# Fitting a minibinder to a CENP-V/GFA domain-containing protein

A binder at this site must cover exposed methionine and aromatic side chains while accommodating the charged residues and backbone polar groups among them. The target is a CENP-V/GFA domain-containing protein from Sordariomycetes, and the binder is a helical minibinder of 93 residues.

Target sequence: MASTSGSCVCKKVTYTYTGEPTTTAICHCRECQKLTGSAFTYNFFVPRENFEWTSGSPKSNSFIQESGMKVDYRFCPDCGTVLVKEGEADMLKPFYLVQVGTIDGNNIKKKPDTELWTSRKLEWIEPIEGVEQMVQFK

Starting binder sequence: GLELEMRLFERTGEMLVKYSKSPEKRKVMIETLEEVLKKNGWSDEEAERIAKKISKKDGVKFALALGIFLLELIREEPEVAEEYLNEVNRRLQ

The two are predicted to dock like this:
Amino acid sequence: MASTSGSCVCKKVTYTYTGEPTTTAICHCRECQKLTGSAFTYNFFVPRENFEWTSGSPKSNSFIQESGMKVDYRFCPDCGTVLVKEGEADMLKPFYLVQVGTIDGNNIKKKPDTELWTSRKLEWIEPIEGVEQMVQFK
Amino acid sequence: GLELEMRLFERTGEMLVKYSKSPEKRKVMIETLEEVLKKNGWSDEEAERIAKKISKKDGVKFALALGIFLLELIREEPEVAEEYLNEVNRRLQ
């Protein structure tokens, strides 16, 4: 049974999860961009029962995503790193959305299964070769 | 506005929890999606491609794929999302 570990920038908050994520996605929505100060988020959908916090005590906050869904996120109170998100829609409730940039190591080789909210993608970012584009709302 | 979109997102979750485990009900959800999209200005090719990609998924992956698509649809074309959800209800009771 494979185990994966992750941490915030200052290393005070850490987690592990077992097995593979159920699915993986890049999200281009505006809230993901603002939350991270980046062009997009890369998310591993990890069943909650496979996930545990191993060190430190993350804090929680929330926002309303433009679809109307409340999204909770957990972050390190010392360095601010966002480690996971949680969507309140019933089909998302079983998962932590692990922020892939917080996974320890440098050999994450899995491409996302899907890109989401590509209508909000920065114009200079090309579609990722071989990755399913969920919707084109043009 | 926001109140409609919140109701539609809740209905989406309820539909998926209620029906996604049944192959027959998944088929109805996908056929309905393809039909409603075509009625509302989507090309036949794009509606069919999206329906086919989601229909290949099973169990939890089906619910995630359709659910996330519908969350985007609610934002971009909420009246189409509402028509879809109403029609699924009508067909599945």

All structures and binding effects here are model predictions, and experiments might show otherwise. Each candidate is built on the incumbent, the best design so far, and compared with it.

## Helix 4 across the target surface

Relative to the starting design, Arg75Ala is predicted to favor complex formation strongly. Binder Arg75 forms a salt bridge with target Glu66 but also lies near the positive charge of target Arg120. Alanine gives up the bridge and rests against target Glu66, Ser67 and Trp117. Relief of charge repulsion plausibly outweighs the lost ion pair, and this candidate becomes the incumbent.

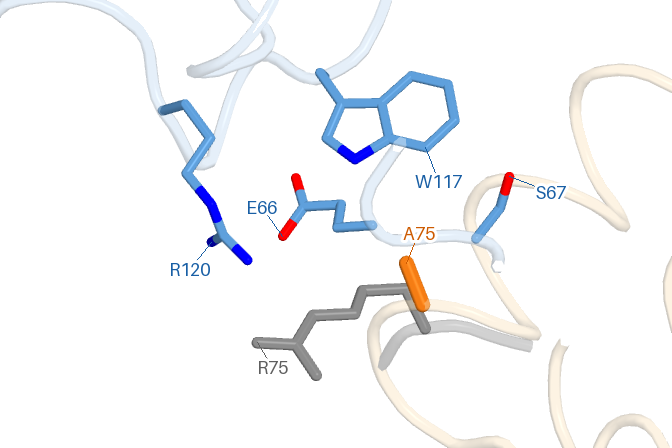
Arg75Ala is shown with the old side chain gray, the new one orange, and target Glu66, Ser67, Trp117 and Arg120 blue. Dashes in these pictures mark polar contacts in a single prediction; only those that persist from model to model count as bonds in the text.

The Phe69Tyr candidate's predicted affinity stays about level with the incumbent's. The binder's ring trades target Met134 for Phe137 and keeps Val135, while contacts with target Gln136 lapse elsewhere. The added hydroxyl finds no evident partner, and phenylalanine stays.

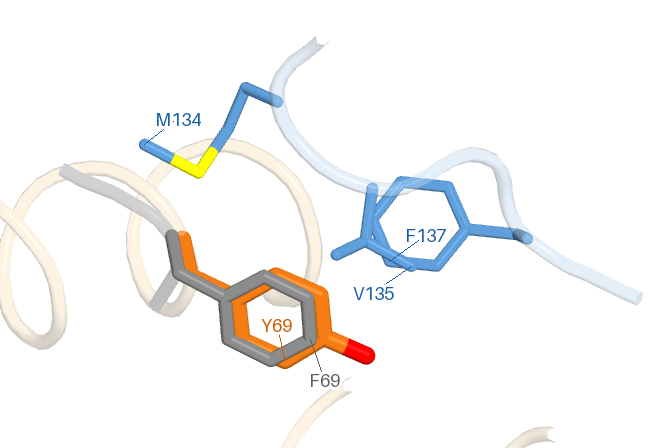
Phe69Tyr is shown with target Met134, Val135 and Phe137.

With Gly67Phe, the binder's modelled hold on the target is much weaker. Glycine only grazes target Met91, whereas phenylalanine meets Met69, Ala89, Met91 and Leu92. Despite these added contacts, the ring may crowd a place where helix 4 needs to approach closely. Glycine is retained.

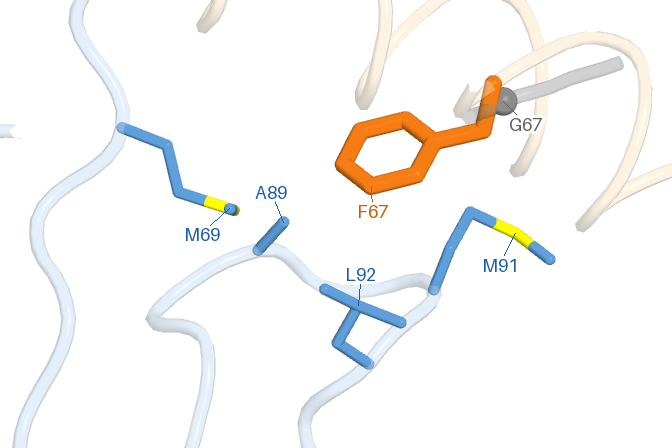
Gly67Phe is shown with target Met69, Ala89, Met91 and Leu92.

## Helix 1 and its surroundings

According to the prediction, the Phe9Val candidate binds far better than the incumbent. Phenylalanine lies against target Gly68, Met69 and Ala89, and valine keeps the Met69 and Ala89 contacts. No new contact explains the gain, though the smaller side chain may let helix 1 settle more comfortably. The substitution is carried forward.

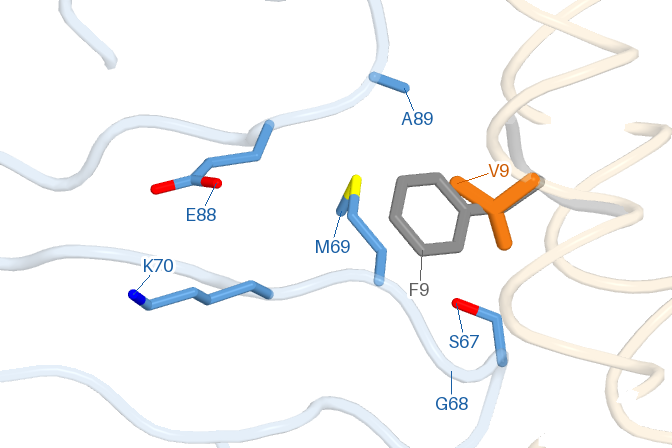
Phe9Val is shown with target Gly68, Met69, Ala89 and their neighbors.

Against the target, the Glu5Tyr form is expected to perform on a par with the incumbent. Glutamate skims target Ser67 and Gly68, while tyrosine leans on Ser67. An aromatic ring apparently has little to gain from this small polar partner, and it is not adopted.

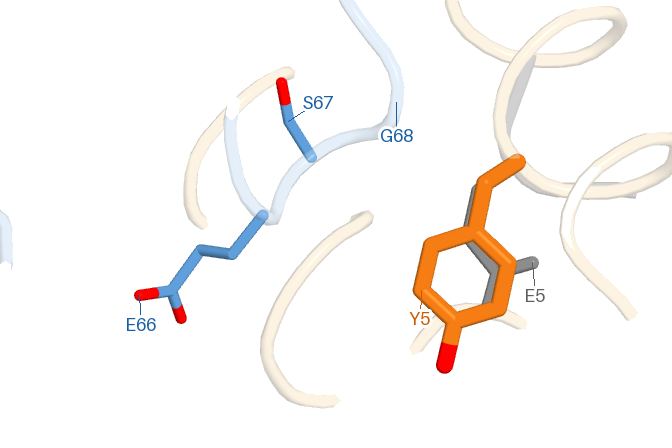
Glu5Tyr is shown with target Glu66, Ser67 and Gly68.

Together, Leu2Arg and Gly67Ala are predicted to disfavor complex formation strongly. Binder Leu2 has no stable partner, whereas arginine reaches target Ile64. On helix 4, the new alanine presses on target Met91, which loses its contact with binder Leu71. Neither substitution is isolated, but the Gly67Phe result suggests that even a methyl group may crowd binder position 67. Both are dropped.

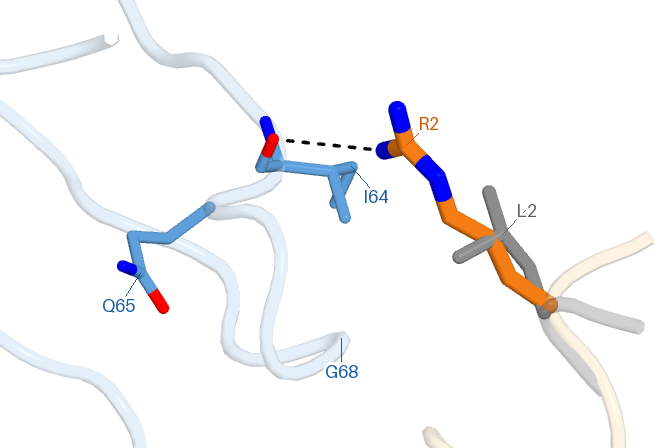
Leu2Arg is shown with target Ile64, Gln65 and Gly68.

## The binding face of helix 4

The Ile68Phe candidate's computed affinity rises above the incumbent's. Both side chains contact target Phe45 and Leu116, so the larger, flat ring probably fills the same hydrophobic patch more fully. Binder Leu64 also regains contact with target Met91. This candidate becomes the incumbent.

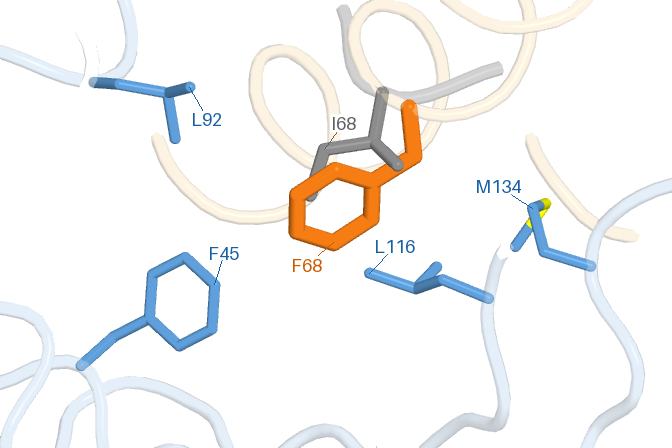
Ile68Phe is shown with target Phe45, Leu92, Leu116 and Met134.

In the Leu71Tyr candidate, the binder's predicted hold is weaker. Tyrosine keeps leucine's contacts with target Met69 and Met91 but exchanges Ser67 for Ala89, which binder Val9 no longer touches. A rigid phenol may fit between the methionines less well than leucine, which stays.

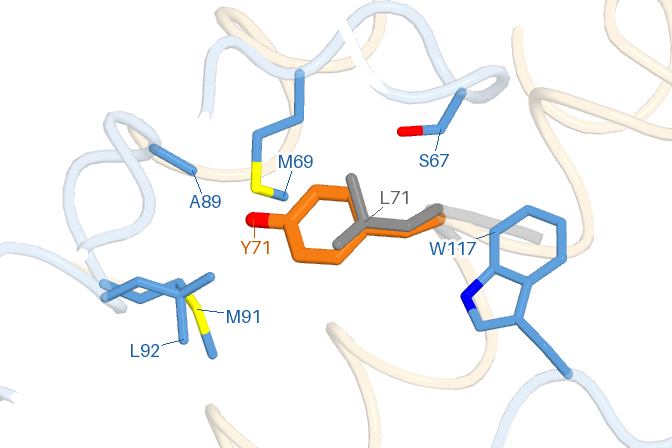
Leu71Tyr is shown with target Ser67, Met69, Ala89, Met91 and their neighbors.

According to the prediction, the candidate combining Leu64Tyr and Leu71Ile binds far worse than the incumbent. Before the change, binder Leu64 touches target Met91 and Phe95, and binder Leu71 touches target Ser67, Met69 and Met91. The new complex cannot be placed with confidence, so contacts cannot explain the loss or divide it between the substitutions. Neither is kept.

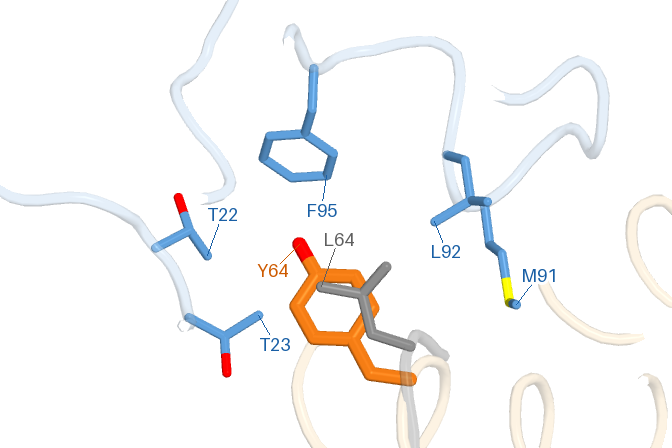
Leu64Tyr is shown with target Thr22, Thr23, Met91, Leu92 and Phe95.

The Ala75Met form performs about as well as the incumbent in the model. Alanine touches target Glu66 and Trp117, and methionine extends to Ser67 and Arg120 as well. A long neutral side chain is thus tolerated, which suggests that arginine's drawback here is its charge more than its size. Alanine remains.

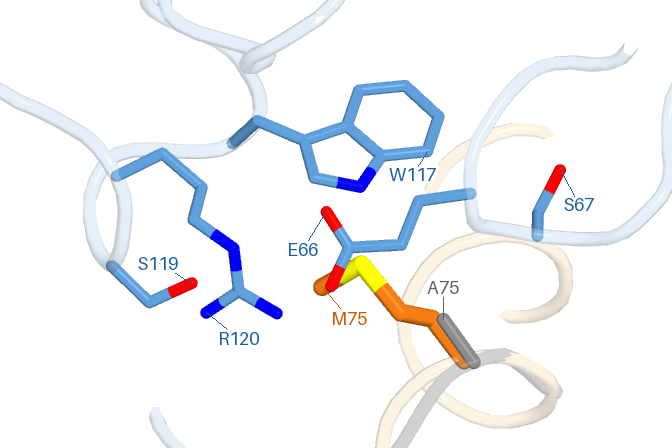
Ala75Met is shown with target Glu66, Ser67, Trp117, Ser119 and Arg120.

Relative to the incumbent, Ala63Phe is predicted to disfavor complex formation. Alanine scarcely reaches target Met91, while phenylalanine lies against both Asp90 and Met91. Binder Val9 loses target Ala89, and binder Val60 shifts from target Phe95 to Thr22. The ring may disturb neighboring packing or shield the aspartate from water, and it is not kept.

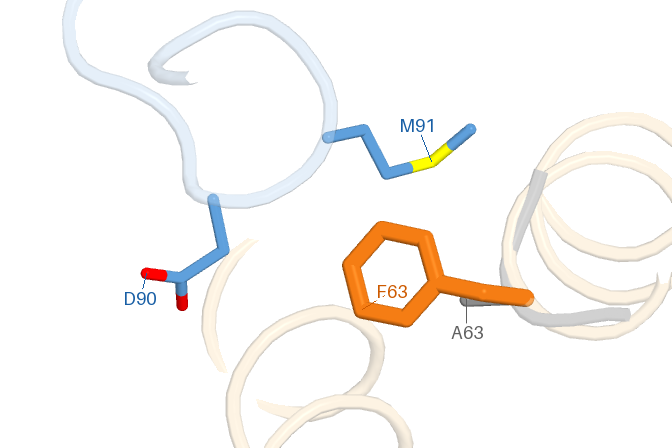
Ala63Phe is shown with target Asp90 and Met91.

## The flanks on helices 3 and 1

The Arg49Asn candidate's modelled affinity stays roughly level with the incumbent's. On helix 3, arginine only brushes target Gln136, and the shorter asparagine makes no lasting contact. Little seems to depend on this side chain in the present design, and arginine stays.

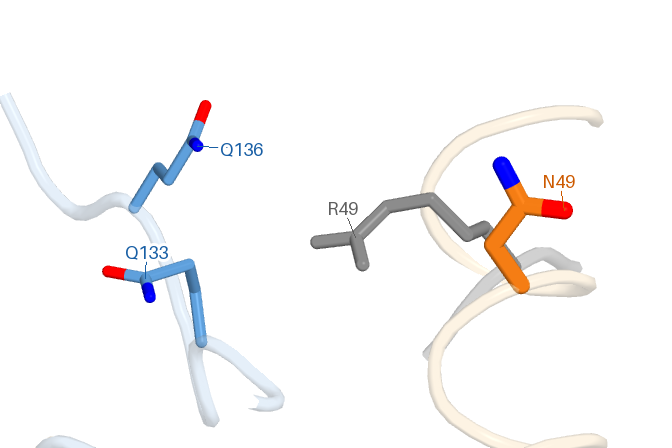
Arg49Asn is shown with target Gln133 and Gln136.

With Leu16Gln, the binder's computed hold is weaker. Leucine on helix 1 covers part of target Met91, whereas the polar glutamine finds no steady partner. Lost hydrophobic cover is the likely cost, and leucine is retained.

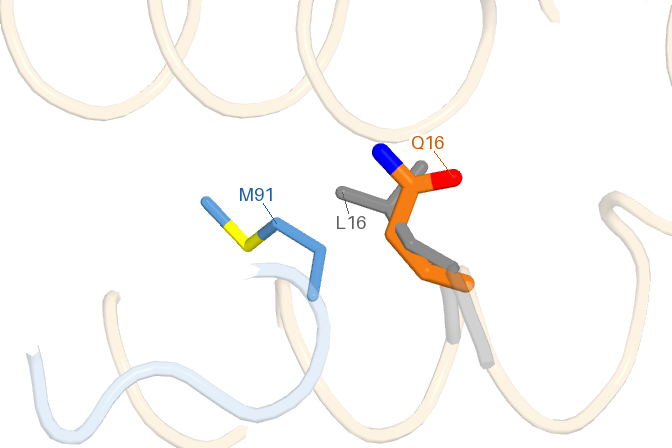
Leu16Gln is shown with target Met91.

## Helix 4 and the adjoining helix 3

According to the prediction, the candidate with Leu64Tyr alone binds far worse than the incumbent. Tyrosine keeps leucine's contact with target Phe95 but leaves Met91 for Thr22 and Thr23. Binder Val60 also loses target Phe95, and binder Leu71 loses target Met91, suggesting that the larger ring unseats the helix. This substitution could by itself account for the earlier paired result, so the effect of Leu71Ile remains unknown. The incumbent stands.

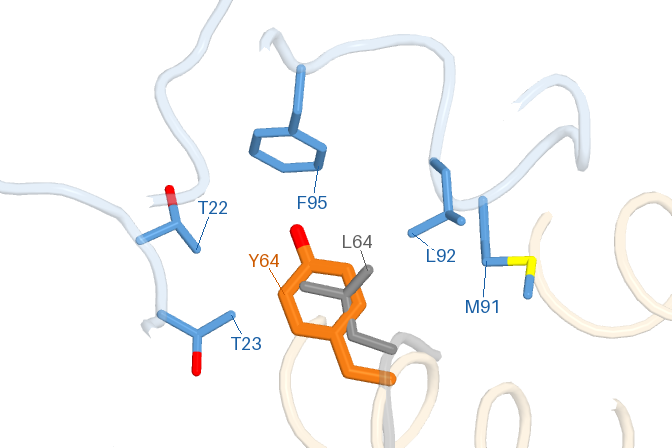
Leu64Tyr is shown among target Thr22, Thr23, Met91, Leu92 and Phe95.

The form carrying Phe69Leu and Glu72Val is expected to perform on a par with the incumbent. Both binder positions lose target Val135 and keep Phe137. Valine still touches target Trp117 but cannot make glutamate's hydrogen bond to its backbone, and the salt bridge from binder Glu76 to target Arg120 also disappears. New nonpolar contacts, including binder Leu37 with target Phe137 and binder Leu71 with target Trp117, may compensate. Neither substitution is adopted.

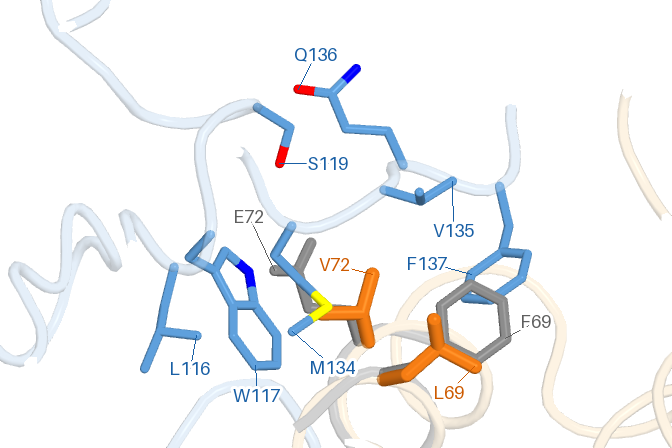
Glu72Val and Phe69Leu are shown with target Trp117, Val135, Phe137 and their neighbors.

Relative to the incumbent, Lys53Met with Ala65Tyr is predicted to favor complex formation. On helix 3, methionine trades lysine's hydrogen bond to the backbone of target Gln133 for packing against Glu132 and Met134. On helix 4, alanine hardly reaches target Met134, whereas tyrosine contacts Thr23, Thr114 and Met134 and hydrogen-bonds to Thr23. Binder Arg49 also gains hydrogen bonds to the backbone of target Gln133 and Met134. Better enclosure of target Met134 may explain the gain, although neither substitution can be credited alone. Both are carried forward.

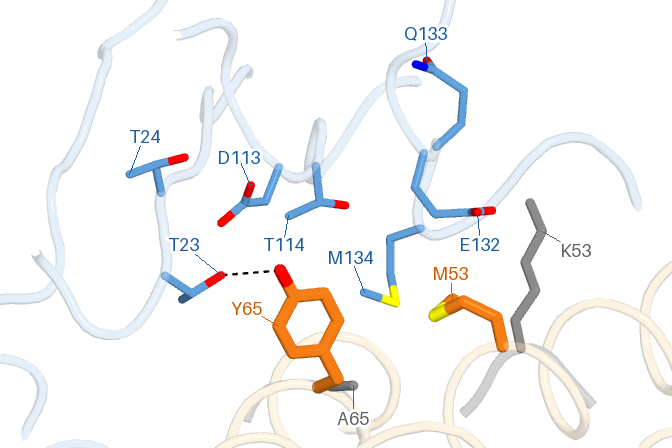
Ala65Tyr and Lys53Met are shown with target Thr23, Thr114, Glu132, Gln133, Met134 and their neighbors.

## The whole interface

The best design overall carries Phe9Val, Lys53Met, Ala65Tyr, Ile68Phe and Arg75Ala. It is predicted to bind far better than the starting design, and its interface is modelled with confidence.

Final binder sequence: GLELEMRLVERTGEMLVKYSKSPEKRKVMIETLEEVLKKNGWSDEEAERIAKMISKKDGVKFALYLGFFLLELIAEEPEVAEEYLNEVNRRLQ

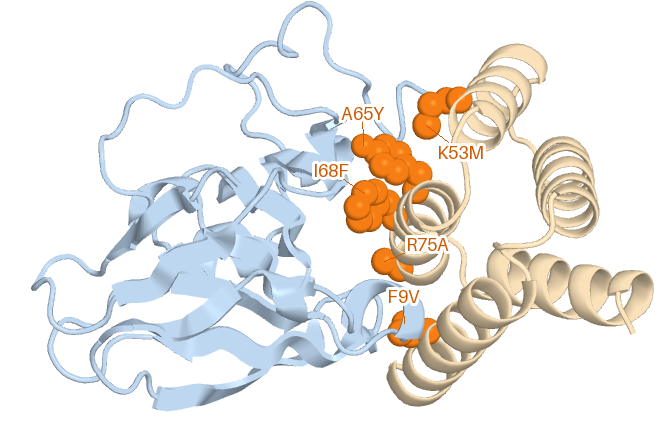
The final complex is shown with the target pale blue, the binder pale orange, and side chains that differ from the start as orange spheres.

The predictions favor a closely fitted, largely hydrophobic face on binder helix 4. It places Leu64 against target Phe95, Phe68 against target Phe45 and Leu116, and Leu71 between target Met69 and Met91. Binder position 75 does best with a neutral residue, either alanine or methionine. On helix 1, the preference is for a compact valine at position 9 and a leucine at 16 to cover target Met91. On the other flank, binder Met53 and Tyr65 are favored as a pair around target Met134. The substitutions tested at binder positions 5, 49, 69 and 72 make little difference.

The predictions disfavor arginine at binder position 75, glutamine at 16, and the aromatic residues tested at 9, 63, 64, 67 and 71, with position 67 best left as glycine. Added bulk appears useful toward target Phe45 and Met134 but costly around target Met91, even when it creates new contacts.